# Substitutions in a nanobody directed at an EscE/YscE/SsaE co-chaperone

The target was a type III secretion system needle protein co-chaperone of the EscE/YscE/SsaE family.

Target sequence: MTTNEHQRVMDELQALIDDTQQTLRRFETNGMDEQMPVDYEKLLDILDGAIKQQREHTQGMLSR

Starting nanobody, numbered sequentially rather than by an antibody scheme: QGQLVESGGGLVQPGGSLRLSCADAGSTFSFLDMGWYRQAPGKERELVARISTRGRTNYADFVKGRFTISRDNAKSTLYLQMNSLKPEDTAMYYCAKSVFSGSAEARKIWGQGTRVTVSA

Structure prediction before any mutation:
Amino acid sequence: MTTNEHQRVMDELQALIDDTQQTLRRFETNGMDEQMPVDYEKLLDILDGAIKQQREHTQGMLSR
Amino acid sequence: QGQLVESGGGLVQPGGSLRLSCADAGSTFSFLDMGWYRQAPGKERELVARISTRGRTNYADFVKGRFTISRDNAKSTLYLQMNSLKPEDTAMYYCAKSVFSGSAEARKIWGQGTRVTVSA
């Protein structure tokens, strides 16, 4: 994977992380974390998965 | 990032079929709920169908079994098979992606659309 490809993936993962965090904040503000607990947990899983992928990409870039 | 590209639209006679595709050039497709929406001239954009990351589907009432939404996560592509097309199906068709398609609290990222015209 080229440097440009790595950076594109990192930027896309960061955008996903930011969007998911904003959605989680709106859920919490509107009480949807209690009203829609399964969907809230799905959002937490997306956030955790995207952060993990971002760390794996960072580690791959640093270890070569 | 909005990197959705719809294709497969066109002119078709009533009773005909079209298959729409929506390619996501990004790397996050498998994290996202996907949907097809349509907008006829002078009308509001409306849901046609949506599909979750695990394949659960929901259809608007007007679909009445005529359309089938599907996704291929390996190809980062969303599909809409449209059968038994009617003149009232004439619209711009958009794909959209979101971390949660069930409410306005989650932002949608839209494609530019593909036109479907159903006319004798």

None of these binders was made or tested, and all structures and binding effects are predictions.

(1) The first trial made G26K in the binder's CDR1 loop and S103E in its CDR3 loop. G26 had only grazed target E12, and S103 had brushed target F27 and M32. Predicted affinity rose over the start, and both substitutions were kept. K26 lay against target E12, plausibly helped by their opposite charges, while E103 had no lasting partner. The binder also shifted, bringing its F100 against target K42 and L43, so the gain could not be traced to one side chain.

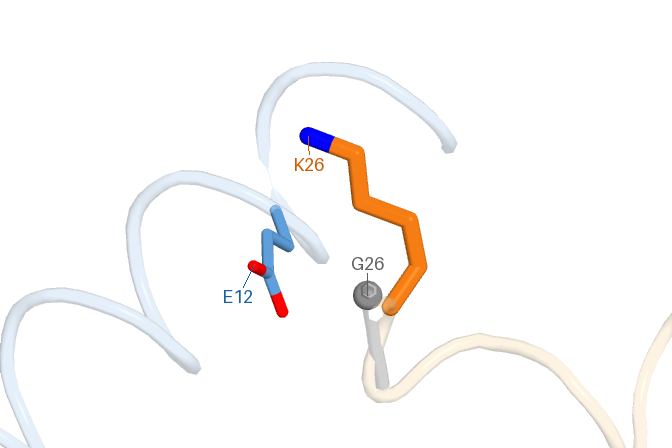
G26K beside target E12, with the old side chain gray, the new one orange and the target blue. Each close-up shows one of several predicted models, with close polar atoms joined by dashes; the text counts only contacts that most of the models share.

(2) Next came F31L, F100P and K in place of arginine, R107K. F31 had touched target L16, I46, G49, A50 and Q53, and F100 had touched target F27, D39, K42 and L43. R107 had sat near the similarly charged target R26. The modelled interface improved, and all three were carried forward. L31 gave up target I46 and P100 gave up target F27, but binder L32 reached I46, and binder S30 and S101 formed hydrogen bonds to target Q53 and R26, respectively. K107 made no stable contact, so eased repulsion may have contributed.

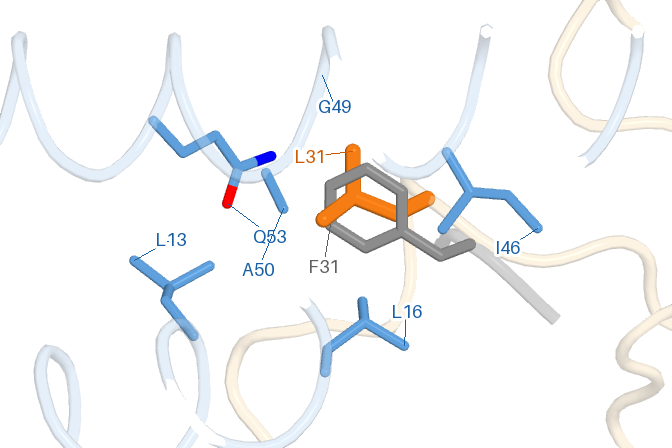
F31L among target L13, L16, I46, G49, A50 and Q53.

(3) L31F and K107R restored two starting residues. L31 had rested on target L16, G49, A50 and Q53, whereas K107 had been unengaged. Predicted affinity fell sharply, and the trial 2 design was retained. F31 added target L13, and R107 skimmed target D19. Nearby, binder S27, T28 and S30 lost their contacts with target V9, L13 and Q53, respectively. CDR1 may have been unsettled in this background, although neither substitution could be blamed alone.

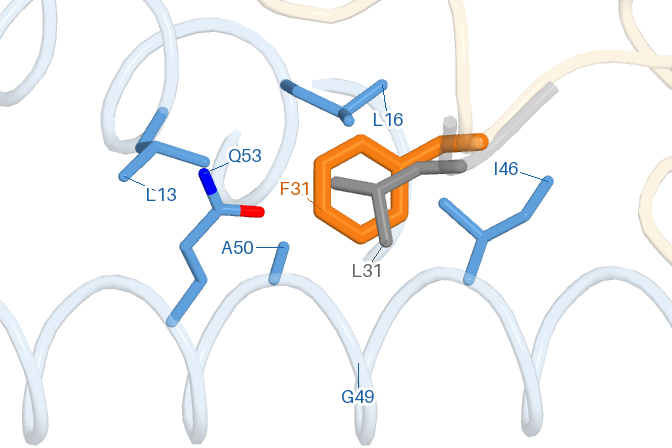
L31F with target L13, L16, I46, G49, A50 and Q53.

(4) V99L and P100F altered adjacent CDR3 positions. V99 had lacked a regular partner, and P100 had touched target D39, K42 and L43. The modelled interaction got stronger, making this the best design so far. L99 reached target D19, T23, L43 and I46, while F100 spread over target T23, F27, M36, D39 and L43. Binder S101 and the backbone of G102 also formed hydrogen bonds to target D39. Together, the larger nonpolar side chains probably filled the surface between the target's helices more completely.

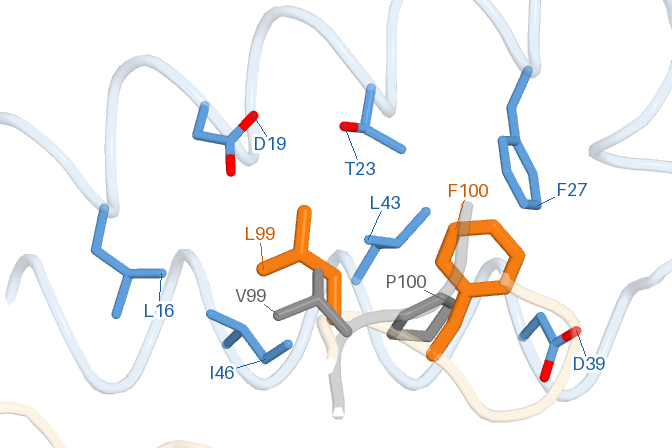
V99L and P100F with target L16, D19, T23, F27, D39, L43 and I46.

(5) F100Y was paired with A104G. F100 had covered target T23, F27, M36, D39 and L43, while A104 had made no persistent contact. Predicted affinity decreased, and neither was kept. Y100 held the same patch except for T23, and G104 remained free. The added hydroxyl may have suited this largely nonpolar site less well, or glycine may have loosened the loop.

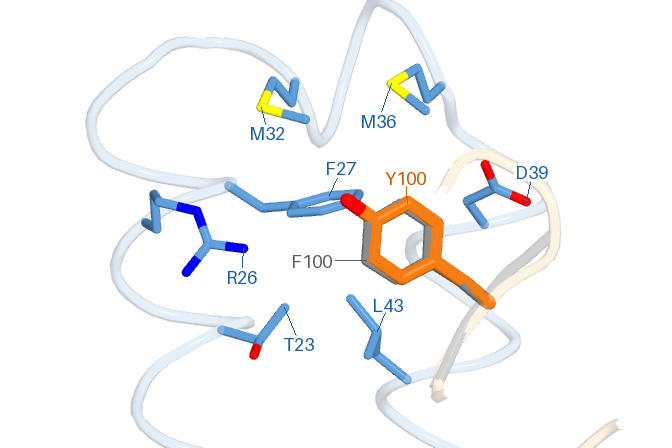
F100Y near target T23, R26, F27, M32, M36, D39 and L43.

(6) T28W and L31H put rings into CDR1. T28 had lain against target E12, L13 and L16, and L31 against target L16, G49, A50 and Q53. The modelled interface deteriorated severely, and the pair was dropped. The binder could not be placed reliably, leaving its new contacts unknown. Tryptophan may have been too bulky for the threonine's site, or histidine too polar for the leucine's.

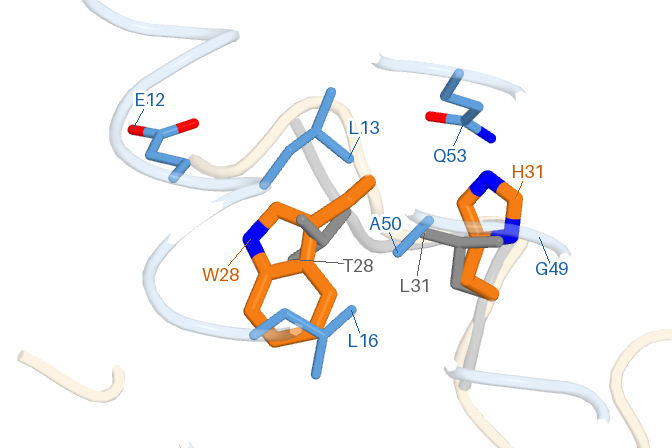
T28W and L31H laid onto the earlier design's pose, with target E12, L13, L16, G49, A50 and Q53.

(7) This trial combined S27Y with D33W. S27 had touched target V9 and hydrogen-bonded to target E12, and D33 had formed a salt bridge with target K42. A large fall in predicted affinity ruled the variant out. No dependable pose emerged. Tryptophan could not replace the aspartate's charge, and its bulk may have added to the cost, but the tyrosine's share was not separated.

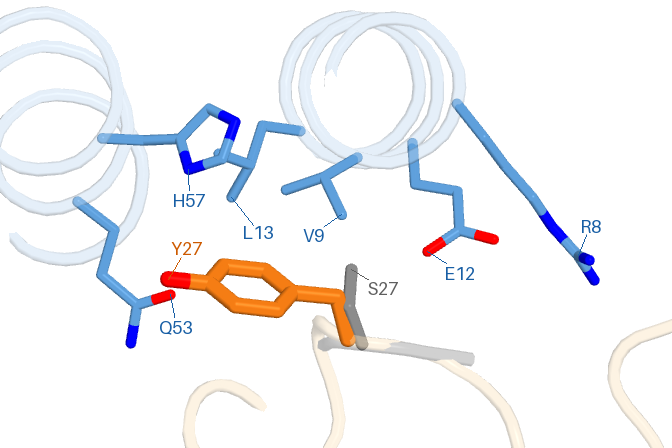
S27Y beside target R8, V9, E12, L13, Q53 and H57.

(8) L99I and S101L were tried in CDR3. L99 had contacted target D19, T23, L43 and I46, and S101 had hydrogen-bonded to target D39. The modelled interaction got much weaker, so both were discarded. The binder's position was too uncertain to assign contacts. Leucine lacks the serine's hydroxyl, and isoleucine branches closer to the backbone than leucine; either difference could have disturbed the loop's fit.

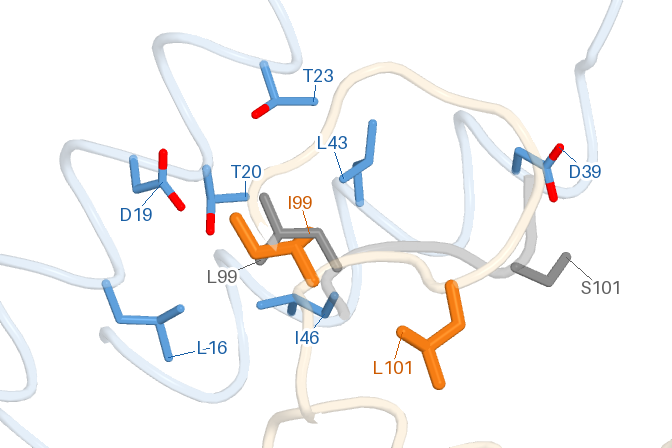
L99I and S101L with target L16, D19, T20, T23, D39, L43 and I46.

(9) K26N accompanied F100I. K26 had leaned on target E12, and F100 on target T23, F27, M36, D39 and L43. Predicted affinity decreased steeply, leaving the trial 4 design in place. N26 still met target E12, but I100 no longer reached target T23 or M36. Binder L99 also lost T23, and the hydrogen bonds from binder S101 and G102 to target D39 disappeared. The clustering of losses in CDR3 suggested that the ring had helped seat its neighbours.

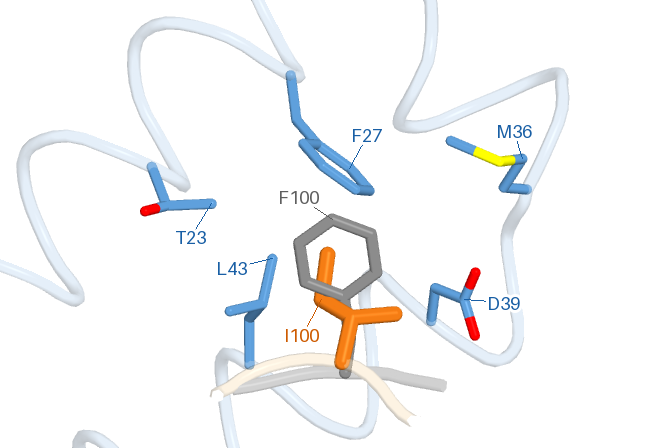
F100I among target T23, F27, M36, D39 and L43.

(10) L31I and G102V each introduced a β-branched side chain. L31 had touched target L16, G49, A50 and Q53, and the G102 backbone had hydrogen-bonded to target D39. The result was a major deterioration of the modelled interface, and neither was retained. The model offered no trustworthy arrangement of the complex. Valine may have excluded a backbone shape open to glycine, or isoleucine may have fitted the helix surface poorly.

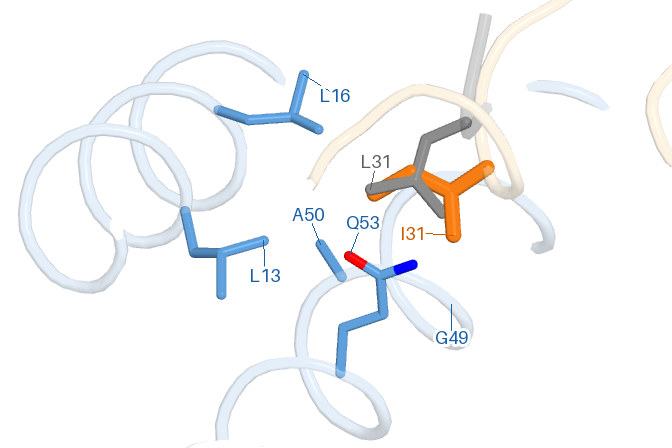
L31I with target L13, L16, G49, A50 and Q53.

(11) S27T, S30Y and D33G changed polar CDR1 positions. S27 had touched target V9 and hydrogen-bonded to target E12, S30 had hydrogen-bonded to target Q53, and D33 had paired with target K42. Predicted affinity fell far below that of the best design so far, and the set was rejected. No reliable pose was found. As in trial 7, removing the aspartate was a possible cause, though again it was not isolated.

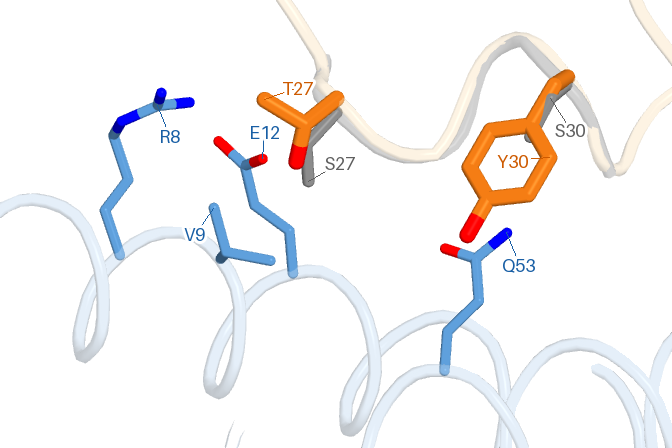
S27T and S30Y laid onto the earlier design's pose, with target R8, V9, E12 and Q53.

(12) F100I was combined with S101T. F100 had covered target T23, F27, M36, D39 and L43, with S101 hydrogen-bonding to D39. The modelled interaction became far weaker, and the variant was set aside. I100 touched only target D39, K42 and L43, T101 scarcely reached D39, and binder L99 lost target D19, T23 and L43. Together with trial 9, this suggested that isoleucine could not stand in for the broad phenyl ring.

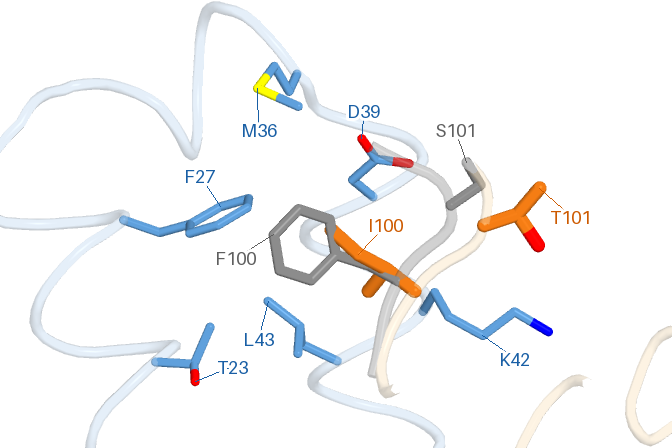
F100I and S101T near target T23, F27, M36, D39, K42 and L43.

(13) K26N and S27Y were joined by T53Y in CDR2. K26 had touched target E12, S27 had engaged target V9 and E12, and T53 had hydrogen-bonded to target K42. Predicted affinity fell, and none was kept. N26 stayed on E12, while Y27 added target L13 and Q53 but retained only the backbone hydrogen bond to E12. Y53 lay against K42 and hydrogen-bonded to target D45, which also formed a salt bridge with binder R54. These gains may have been outweighed by the lost hydrogen bonding and by binder L32 and F100 leaving target I46 and T23, respectively.

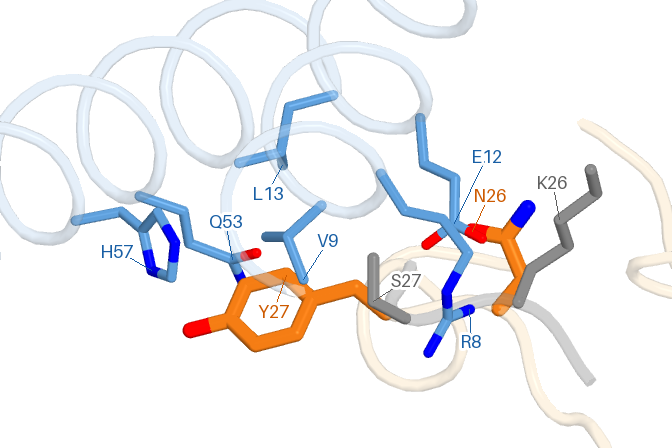
K26N and S27Y beside target R8, V9, E12, L13, Q53 and H57.

(14) L31F and L32Y were made, still on the trial 4 design. L31 had contacted target L16, G49, A50 and Q53, and L32 had contacted target I46. Predicted affinity increased, and this became the best design so far. F31 kept the leucine's partners and took over I46, while Y32 settled on target L16. Binder L99 exchanged target T23 for T20, and binder E103 formed a salt bridge with target R26, although binder S30 and T53 lost their hydrogen bonds. The rings may have covered the nonpolar face better as a pair. Given trial 3, the value of F31 probably depended on the surrounding sequence.

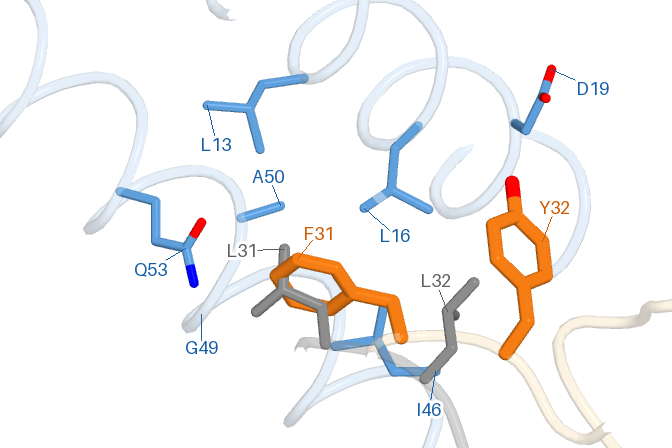
L31F and L32Y with target L13, L16, D19, I46, G49, A50 and Q53.

(15) F31E and L99R introduced charged side chains. F31 had rested on target L16, I46, G49, A50 and Q53, and L99 on target D19, T20, L43 and I46. The modelled interface deteriorated greatly, and both were dropped. The binder had no well-defined placement. A likely reason was the cost of stripping water from charged groups at mostly nonpolar sites.

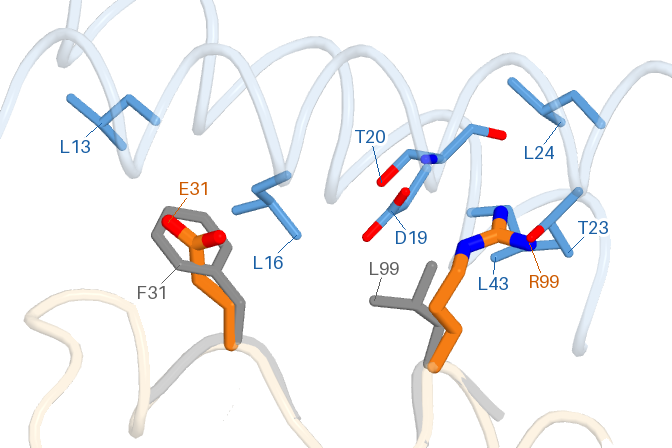
F31E and L99R laid onto the earlier design's pose, with target L13, L16, D19, T20, T23, L24 and L43.

(16) F31T came with E103S. F31 had spanned target L16, I46, G49, A50 and Q53, and E103 had made the salt bridge to target R26. There was a large decrease in predicted affinity, so the trial 14 design stood. T31 reached only L16 and I46, and S103 touched target M36 instead of R26. Binder T28 and L99 also lost target L13 and I46, respectively. Reduced nonpolar coverage and the missing charge pair could both have contributed.

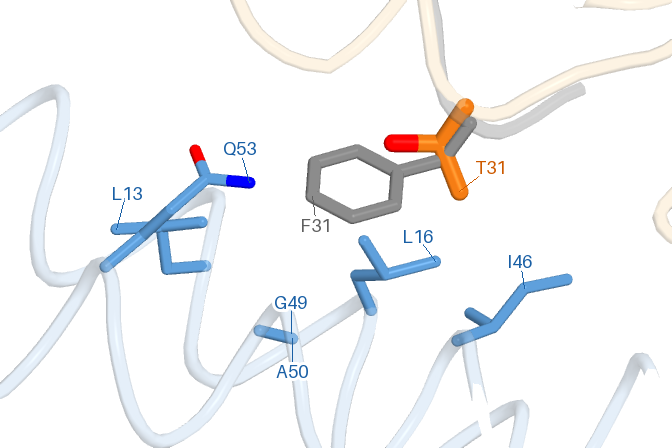
F31T among target L13, L16, I46, G49, A50 and Q53.

(17) Y32E was tested with T53G. Y32 had lain on target L16, while T53 had only brushed target K42. The modelled interaction got weaker, and neither was adopted. Neither new residue held a consistent contact. Glutamate was presumably a poor partner for the target leucine, although added flexibility from glycine could not be excluded.

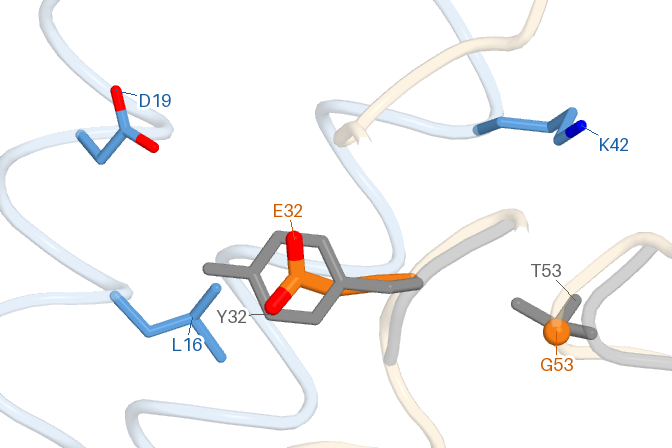
Y32E and T53G near target L16, D19 and K42.

(18) T28N was paired with K107Q. T28 had fitted against target E12, L13 and L16, and K107 had lain against target R26 despite their like charges. Predicted affinity fell heavily, and the pair was rejected. N28 merely skimmed E12 and L16, and Q107 hardly met R26. Any relief from repulsion was apparently outweighed by lost packing, perhaps including that of the threonine's methyl group.

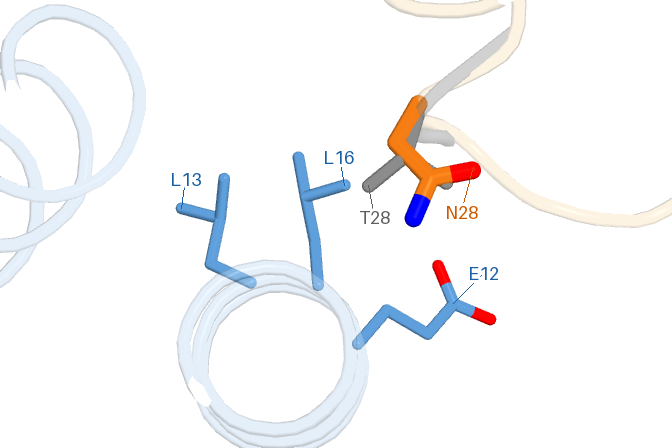
T28N beside target E12, L13 and L16.

The best design overall came from trial 14, with predicted affinity far above the start and a confidently modelled interface. It carried G26K, L32Y, V99L, S103E and R107K, with F31 and F100 as in the starting sequence.

Final sequence: QGQLVESGGGLVQPGGSLRLSCADAKSTFSFYDMGWYRQAPGKERELVARISTRGRTNYADFVKGRFTISRDNAKSTLYLQMNSLKPEDTAMYYCAKSLFSGEAEAKKIWGQGTRVTVSA

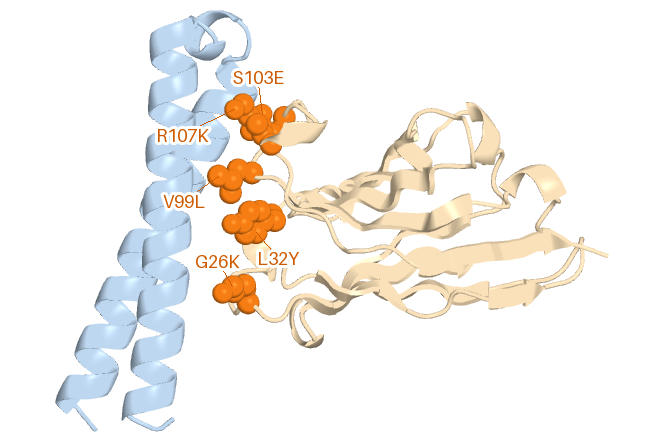
The whole final complex, with the target pale blue, the binder pale orange and side chains that differ from the start as orange spheres.

The predictions favor a binder that covers the nonpolar face of this target's helices with CDR1 and CDR3. In CDR1, they favor F31 over target L16, I46, G49 and A50, together with Y32 on L16 and a compact T28 against target L13 and L16. In CDR3, they favor L99 reaching target L43 and I46, and the phenyl ring of F100 over target T23 and F27. Around this core, the preferred design has matched polar groups: binder K26 and S27 at target E12, binder D33 at target K42, and binder E103 at target R26.

The predictions argue against charged or polar residues at binder positions 31 and 99, glutamate at 32, isoleucine at 31, 99 or 100, and tyrosine at 100. They also discourage replacing binder S27, T28, D33, S101 or G102. Because every trial combined substitutions, these preferences are firmer for the combinations than for any single residue.